Student: Which surface of the target, a GAF domain-containing protein from Bacteroidales, does this minibinder cover?

The target's sequence is: MESKSQKYNCMLKQAVALMEGENNLVSVLSNISALLHDSFPENFWWAGFYFVKNDELILGPFQGPVACTHIKIGRGVCGTAWKEKRTILVADVEQFPGHIACSTLSRSEIVVPVYVADKVWGVIDIDSTQRSAFDGKDQAGLESLAVVLSEKIKSIPNF

The starting binder's is: QEEEELSEEEREKVREYAAEFKEAIEEGRKTGNESALLLLAILLVDLFDKDNPDFVREVLREIRQ

The predicted pose of the binder on its target:
């Protein structure tokens, strides 16, 4: 029986392996979205990315049901994480002021900013159908992934 | 209630870990981007094995600065 910490350690090693040698950012994020879902299939019901473009968060690669395509700064959990430049951990989305209900099955959510050059490049967004699905170990694990991803994004040539 | 601040000893350990991460990233990039990612992953695994998520988050914040 693996602890949550051991599962995140395995996920981080796999993430680096999936990123190795790949310079197409869409492919990287697509594989990482699948990895996130596969690592925690019950709690990571929706796992994916939004990235900052034209003063909005734009839907990137993901696993799960269809989602909102555009999110304004400060709106929903994702927009709040972007605006406040910190991880937002929501135990019950029904209690989060301004929650954007892109899926009626979502009950809890964690959103982690990904930084490049001290600016928010985008967010990792994870939704669960269970209340209180995420805790400090998820925050630490996902923030660790965000650091690895930040270094990968920096390494990808501009096109 | 305010979150508990790190002790002086804890802050020193945070700075030591963060410096080790920054040095490993720089050293890894001398040999290629993939080496930097691998070294970062190894250090993150080791850090996370301490099973102290608050400490991990503080180290990650320090690395970003």
């Amino acid at each position: 029986m693996e602890s949550k910490s051991q599962k995140y350690n395995c996920m981080l090693k796999q993430a680096v392996a999936l990123m190795e040698g790949e310079n197409n950012l869409v492919s990287v994020l697509s594989n990482i979205s699948a990895l996130l879902h596969d690592s925690f299939p019950e709690n990571f019901w929706w796992a994916g990315f939004y990235f900052v473009k034209n003063d909005e968060l734009i839907l990137g690669p993901f696993q799960g049901p269809v989602a909102c395509t555009h999110i304004k700064i400060g709106r929903g959990v994702c927009g709040t994480a972007w605006k406040e430049k910190r991880t937002i951990l929501v135990a019950d989305v029904e209690q989060f002021p301004g929650h954007i209900a892109c899926s009626t099955l979502s009950r809890s959510e964690i959103v982690v900013p990904v930084y490049v050059a001290d600016k928010v490049w985008g967010v990792i967004d994870i939704d669960s159908t269970q209340r209180s699905a995420f805790d400090g170990k998820d925050q630490a694990g996902l923030e660790s992934l965000a650091v690895v991803l930040s270094e990968k994004i920096k390494s990808i040539p501009n096109f | 209630q305010e979150e508990e601040e790190l002790s002086e000893e804890e802050r020193e350990k945070v700075r030591e870990y963060a410096a080790e991460f920054k040095e490993a990233i720089e050293e890894g990039r001398k040999t290629g981007n993939e080496s930097a990612l691998l070294l970062l992953a190894i250090l993150l695994v080791d850090l996370f094995d301490k099973d102290n998520p608050d400490f991990v988050r503080e180290v990650l914040r320090e690395i970003r600065q």

Tutor: A mostly helical face, with nonpolar patches among charged side chains. All structures and binding changes here come from a computational model, not from measurement.

Student: The first trial changes binder Pro53 to Gly and Arg64 to Phe, both in helix 3. Pro53 rests on target Gly136 and Lys137, Arg64 on Tyr115. Is binding predicted to strengthen or weaken?

Tutor: To weaken, with no reliable pose. Glycine may loosen the helix's start, but either mutation could be responsible.

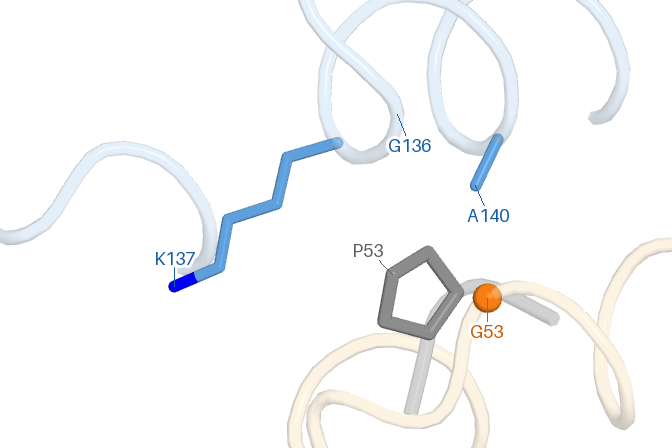
Pro53 to Gly, overlaid on the earlier pose near target Gly136 and Lys137, with the old side chain gray, the new orange and target residues blue. Here and below, any dashes link polar atoms that lie close in one sampled model; the text goes by what most predictions agree on, which may be fewer bonds.

Student: Binder loop residue Asp51 hydrogen-bonds to target Ser5 and pairs with Lys137, while Leu60 touches Glu143 and Ser144. What happens to affinity with Asp51 to Thr and Leu60 to Glu?

Tutor: Predicted affinity falls, and the pose is uncertain. Threonine cannot form that salt bridge, and glutamate may repel Glu143.

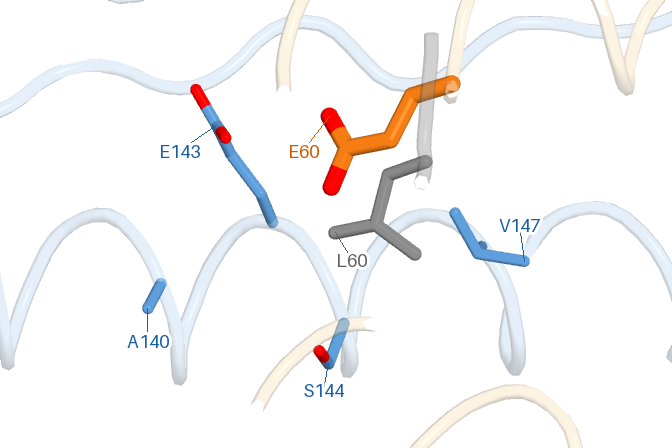
Leu60 to Glu near target Glu143 and Ser144.

Student: Phe48, in binder helix 2, contacts target Ser5, Tyr8, Ala140 and Gly141. Does Phe48 to Ile weaken binding?

Tutor: No, it is predicted to strengthen it, giving us a new lead. Ile48 touches Ser5 and Asn9, while binder Asp49 loses its hydrogen bond to Asn9. Perhaps the smaller side chain fits more easily, though the contacts don't explain the gain.

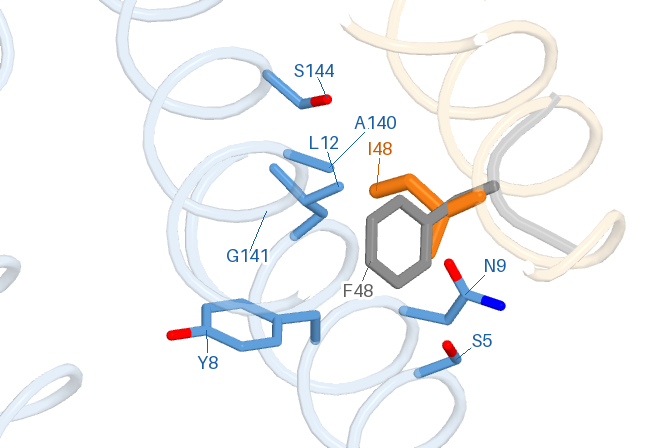
Phe48 to Ile near target Ser5, Tyr8 and Asn9.

Student: Would Ile48 to Leu with Leu60 to Ala hurt, given Ile48's contacts with target Ser5 and Asn9, and Leu60's with Glu143 and Ser144?

Tutor: Yes, it's predicted to hurt badly, leaving no trustworthy pose. Alanine probably leaves a gap, and leucine's different branching may also matter.

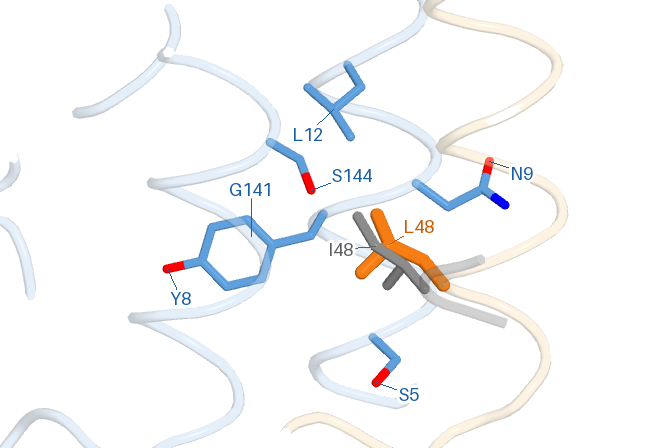
Ile48 to Leu near target Ser5 and Asn9.

Student: Binder Ile25, in helix 1, grazes target Glu151, and Leu44, in helix 2, lies against Ser144. Would you expect Ile25 to His and Leu44 to His to loosen the hold?

Tutor: Yes, the modelled hold loosens greatly, with no dependable pose. Polar rings may be poor substitutes for nonpolar packing.

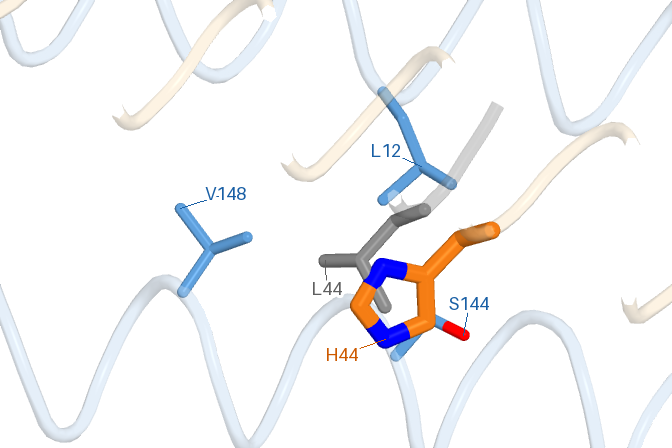
Leu44 to His near target Leu12, Ser144 and Val148.

Student: Next come Arg29 to Asn and Arg64 to Ile. Binder Arg29 forms a salt bridge with target Glu151, close to Lys154, and Arg64 meets Tyr115. Stronger or weaker?

Tutor: Predicted weaker, and the placement is unclear. Losing the salt bridge is one plausible cause, losing arginine's contact with the tyrosine another.

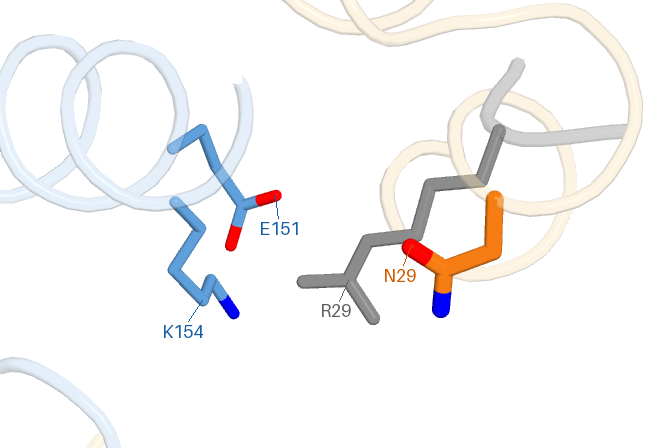
Arg29 to Asn near target Glu151 and Lys154.

Student: Binder Leu37, in helix 2, leans on target Glu151 and Lys152, while Arg57, in helix 3, brushes Gln139 and Glu143. What happens with Leu37 to Lys and Arg57 to Lys?

Tutor: Computed affinity falls sharply, without a convincing pose. Lys37 may bring charge into a nonpolar patch beside Lys152, though its effect isn't isolated.

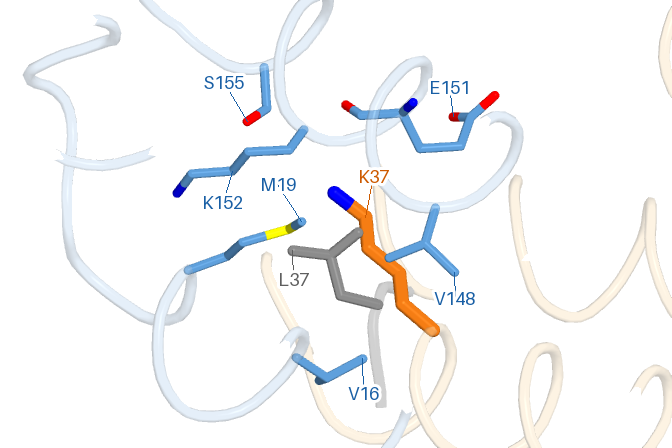
Leu37 to Lys near target Val148, Glu151 and Lys152.

Student: Does Val45 to Ile with Arg57 to Leu weaken binding? Val45, in binder helix 2, touches target Asn9 and Lys13, and Arg57 only skims Gln139 and Glu143.

Tutor: No, predicted binding strengthens, and this becomes the current lead. Ile45 adds contact with Leu12 and a backbone hydrogen bond to Asn9. Leu57 settles against Gln139, Ala140 and Glu143. Closer nonpolar packing at either site could explain it.

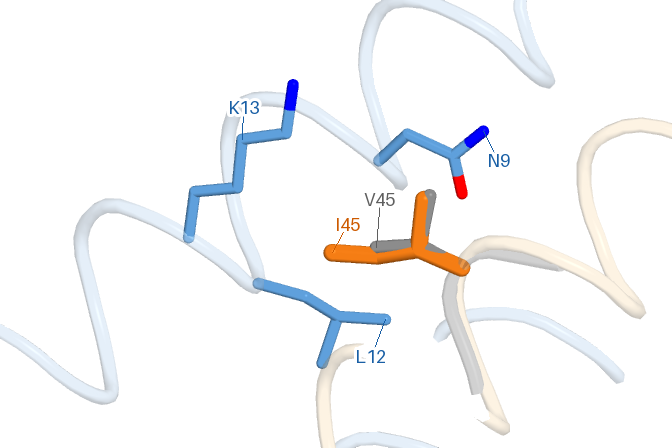
Val45 to Ile near target Asn9, Leu12 and Lys13.

Student: Binder Ile25 now rests on target Glu151, and Ala41, in helix 2, on Val16. Would Ile25 to Lys and Ala41 to Trp hurt?

Tutor: Yes, they're predicted to hurt severely. Lys25 pairs with Glu151 but nears Lys154, and Trp41 reaches Lys13 as well as Val16. Meanwhile, binder Arg29 and Glu34 lose their salt bridges to Glu151 and Lys152. The bulky ring may displace the helix, or Lys25 may compete with Arg29.

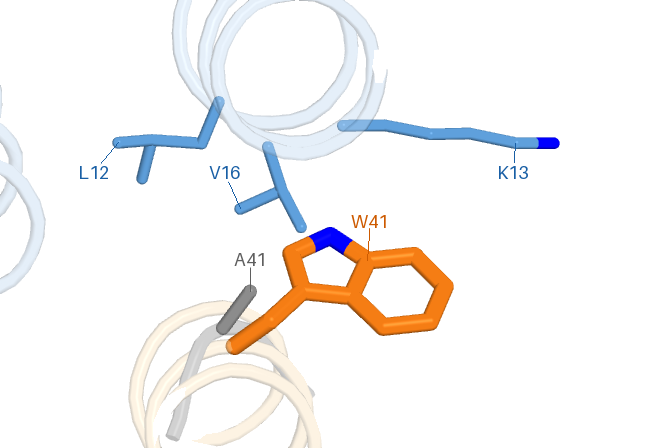
Ala41 to Trp near target Leu12, Lys13 and Val16.

Student: Leu57 covers target Gln139, Ala140 and Glu143. Would you expect Leu57 to Ser to loosen the hold?

Tutor: Yes, the prediction is much looser. Serine loses Ala140 and hardly reaches the others, while binder Ile45 and Ile48 lose interactions with Asn9. As the only mutation, it suggests that leucine's nonpolar bulk helps seat the whole binder.

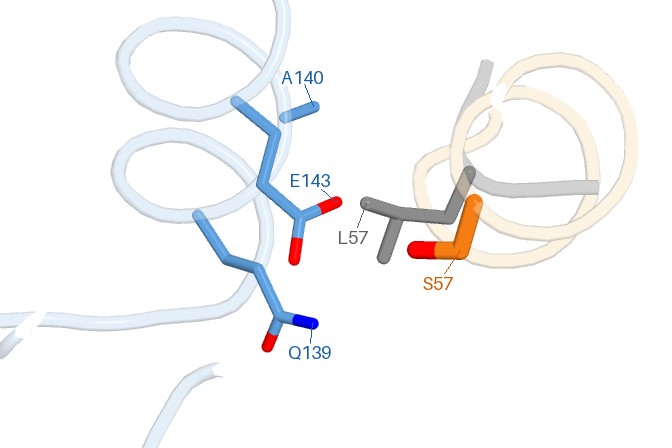
Leu57 to Ser near target Gln139, Ala140 and Glu143.

Student: Glu34, in binder helix 2, touches target Glu20 and pairs with Lys152, and Leu44 contacts Ser144. Do Glu34 to Asp and Leu44 to Phe strengthen or weaken binding?

Tutor: They're predicted to strengthen it, so both carry forward. Asp34 keeps those interactions and hydrogen-bonds to Gly21's backbone. Phe44 extends to Val147 and Val148, which binder Leu40 gives up, and Leu37 gains Val16, Met19 and Val148. The shorter acid, the broader ring or both may improve the fit.

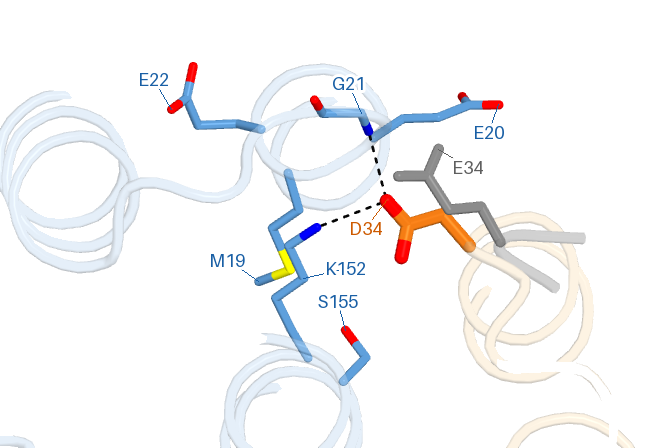
Glu34 to Asp near target Glu20, Gly21 and Lys152.

Student: What happens with Glu3 to Tyr and Leu60 to Ile? Glu3, in the binder's opening loop, has no lasting target contact, and Leu60 now touches Glu143.

Tutor: Predicted affinity rises, making this the current lead. Ile60 adds Val147, and neighbouring Leu57 picks up Glu143. Tyr3 also lacks a lasting contact, so isoleucine's shape is the likelier cause, though it isn't tested alone.

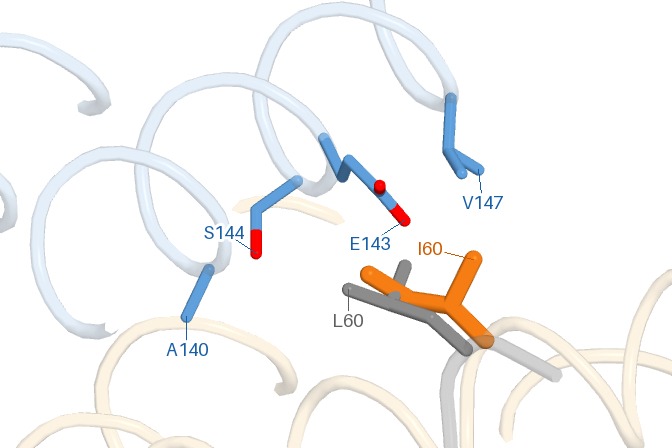
Leu60 to Ile near target Glu143 and Val147.

Student: Glu58, in binder helix 3, makes no consistent target contact. Does Glu58 to Gln weaken binding?

Tutor: No, modelled binding looks unaffected, and the current lead stays. Gln58 doesn't engage the target either, so this charge probably matters little.

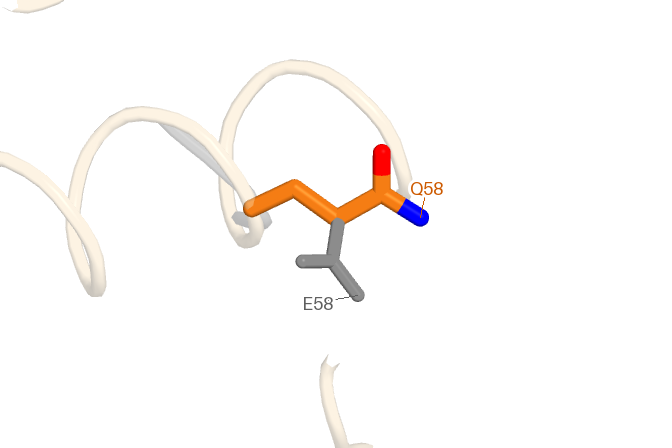
Glu58 to Gln, with no target residue close enough to draw.

Student: Would Glu2 to Pro and Glu5 to Asn hurt? Both sit in the binder's opening loop without stable target contacts.

Tutor: No real effect is predicted, and neither is kept. The replacements likewise find no steady partner, presumably lying outside the interface.

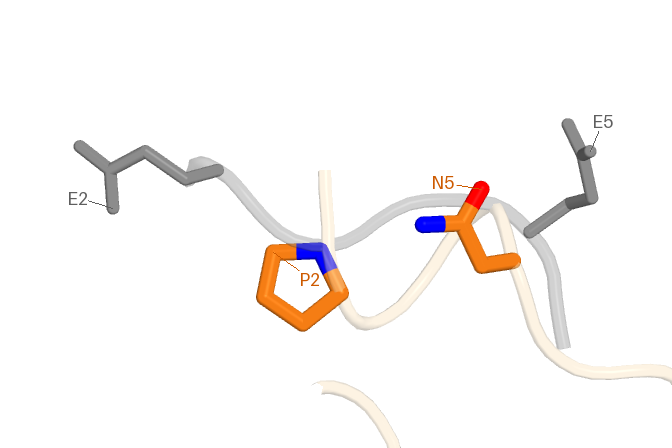
Glu2 to Pro and Glu5 to Asn, with the old binder overlaid on the new pose and no target residue nearby.

Student: Binder Asp51 pairs with target Lys137, and Leu57 lies on Gln139, Ala140 and Glu143. Would you expect Asp51 to Glu and Leu57 to Glu to loosen the hold?

Tutor: Yes, drastically in the prediction, with no credible pose. Glu57 would trade nonpolar packing for a negative charge beside Glu143, though the longer acid at 51 could contribute.

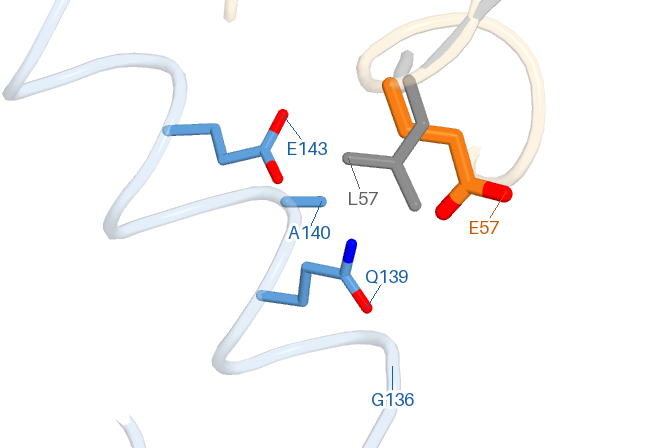
Leu57 to Glu, overlaid on the earlier pose near target Gln139, Ala140 and Glu143.

Student: Binder Asp34 touches target Glu20, hydrogen-bonds to Gly21 and pairs with Lys152, while Arg64 rests on Tyr115. Are Asp34 to Leu and Arg64 to Glu predicted to strengthen or weaken binding?

Tutor: To weaken it greatly. Leu34 loses the hydrogen bond and salt bridge, Glu64 leaves Tyr115, and binder Ile60 slips off Val147. Both sites probably help anchor the binder.

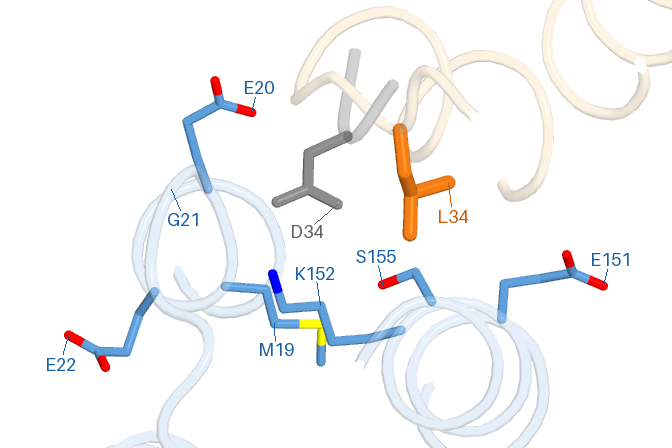
Asp34 to Leu near target Glu20, Gly21 and Lys152.

Student: Which design is best overall?

Tutor: The current lead, with Tyr3, Asp34, Phe44, Ile45, Ile48, Leu57 and Ile60. It is predicted to bind far better than the start, through a confidently modelled interface.

Its sequence is: QEYEELSEEEREKVREYAAEFKEAIEEGRKTGNDSALLLLAILFIDLIDKDNPDFVLEVIREIRQ

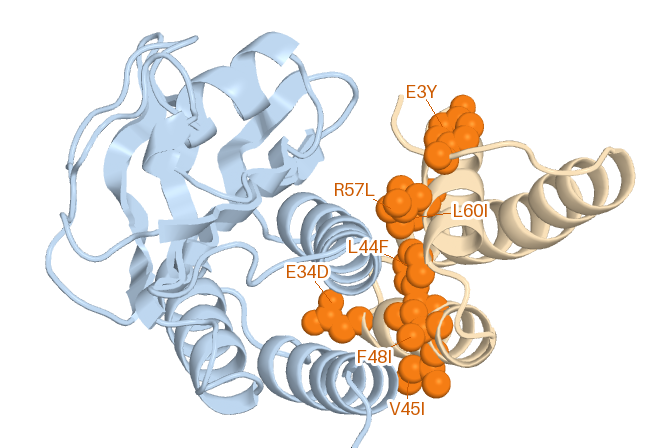
The final complex, with the target pale blue, the binder pale orange and side chains that differ from the start as orange spheres.

Student: So what does this target want from a binder?

Tutor: The predictions favor a nonpolar core: binder Leu37 and Phe44 around target Val148, Ile45 and Ile48 by Asn9, Leu57 on Ala140, and Ile60 on Val147. Around it, they favor complementary charges, with binder Arg29 at Glu151, Asp34 at Lys152 and Asp51 at Lys137, plus Arg64 against Tyr115.

The evidence is clearest at binder positions 48 and 57, where single mutations favor isoleucine over phenylalanine and leucine over serine. Paired mutations suggest, less firmly, avoiding charged or polar residues in the core, great bulk at 41, and the loss of Pro53 or those salt bridges.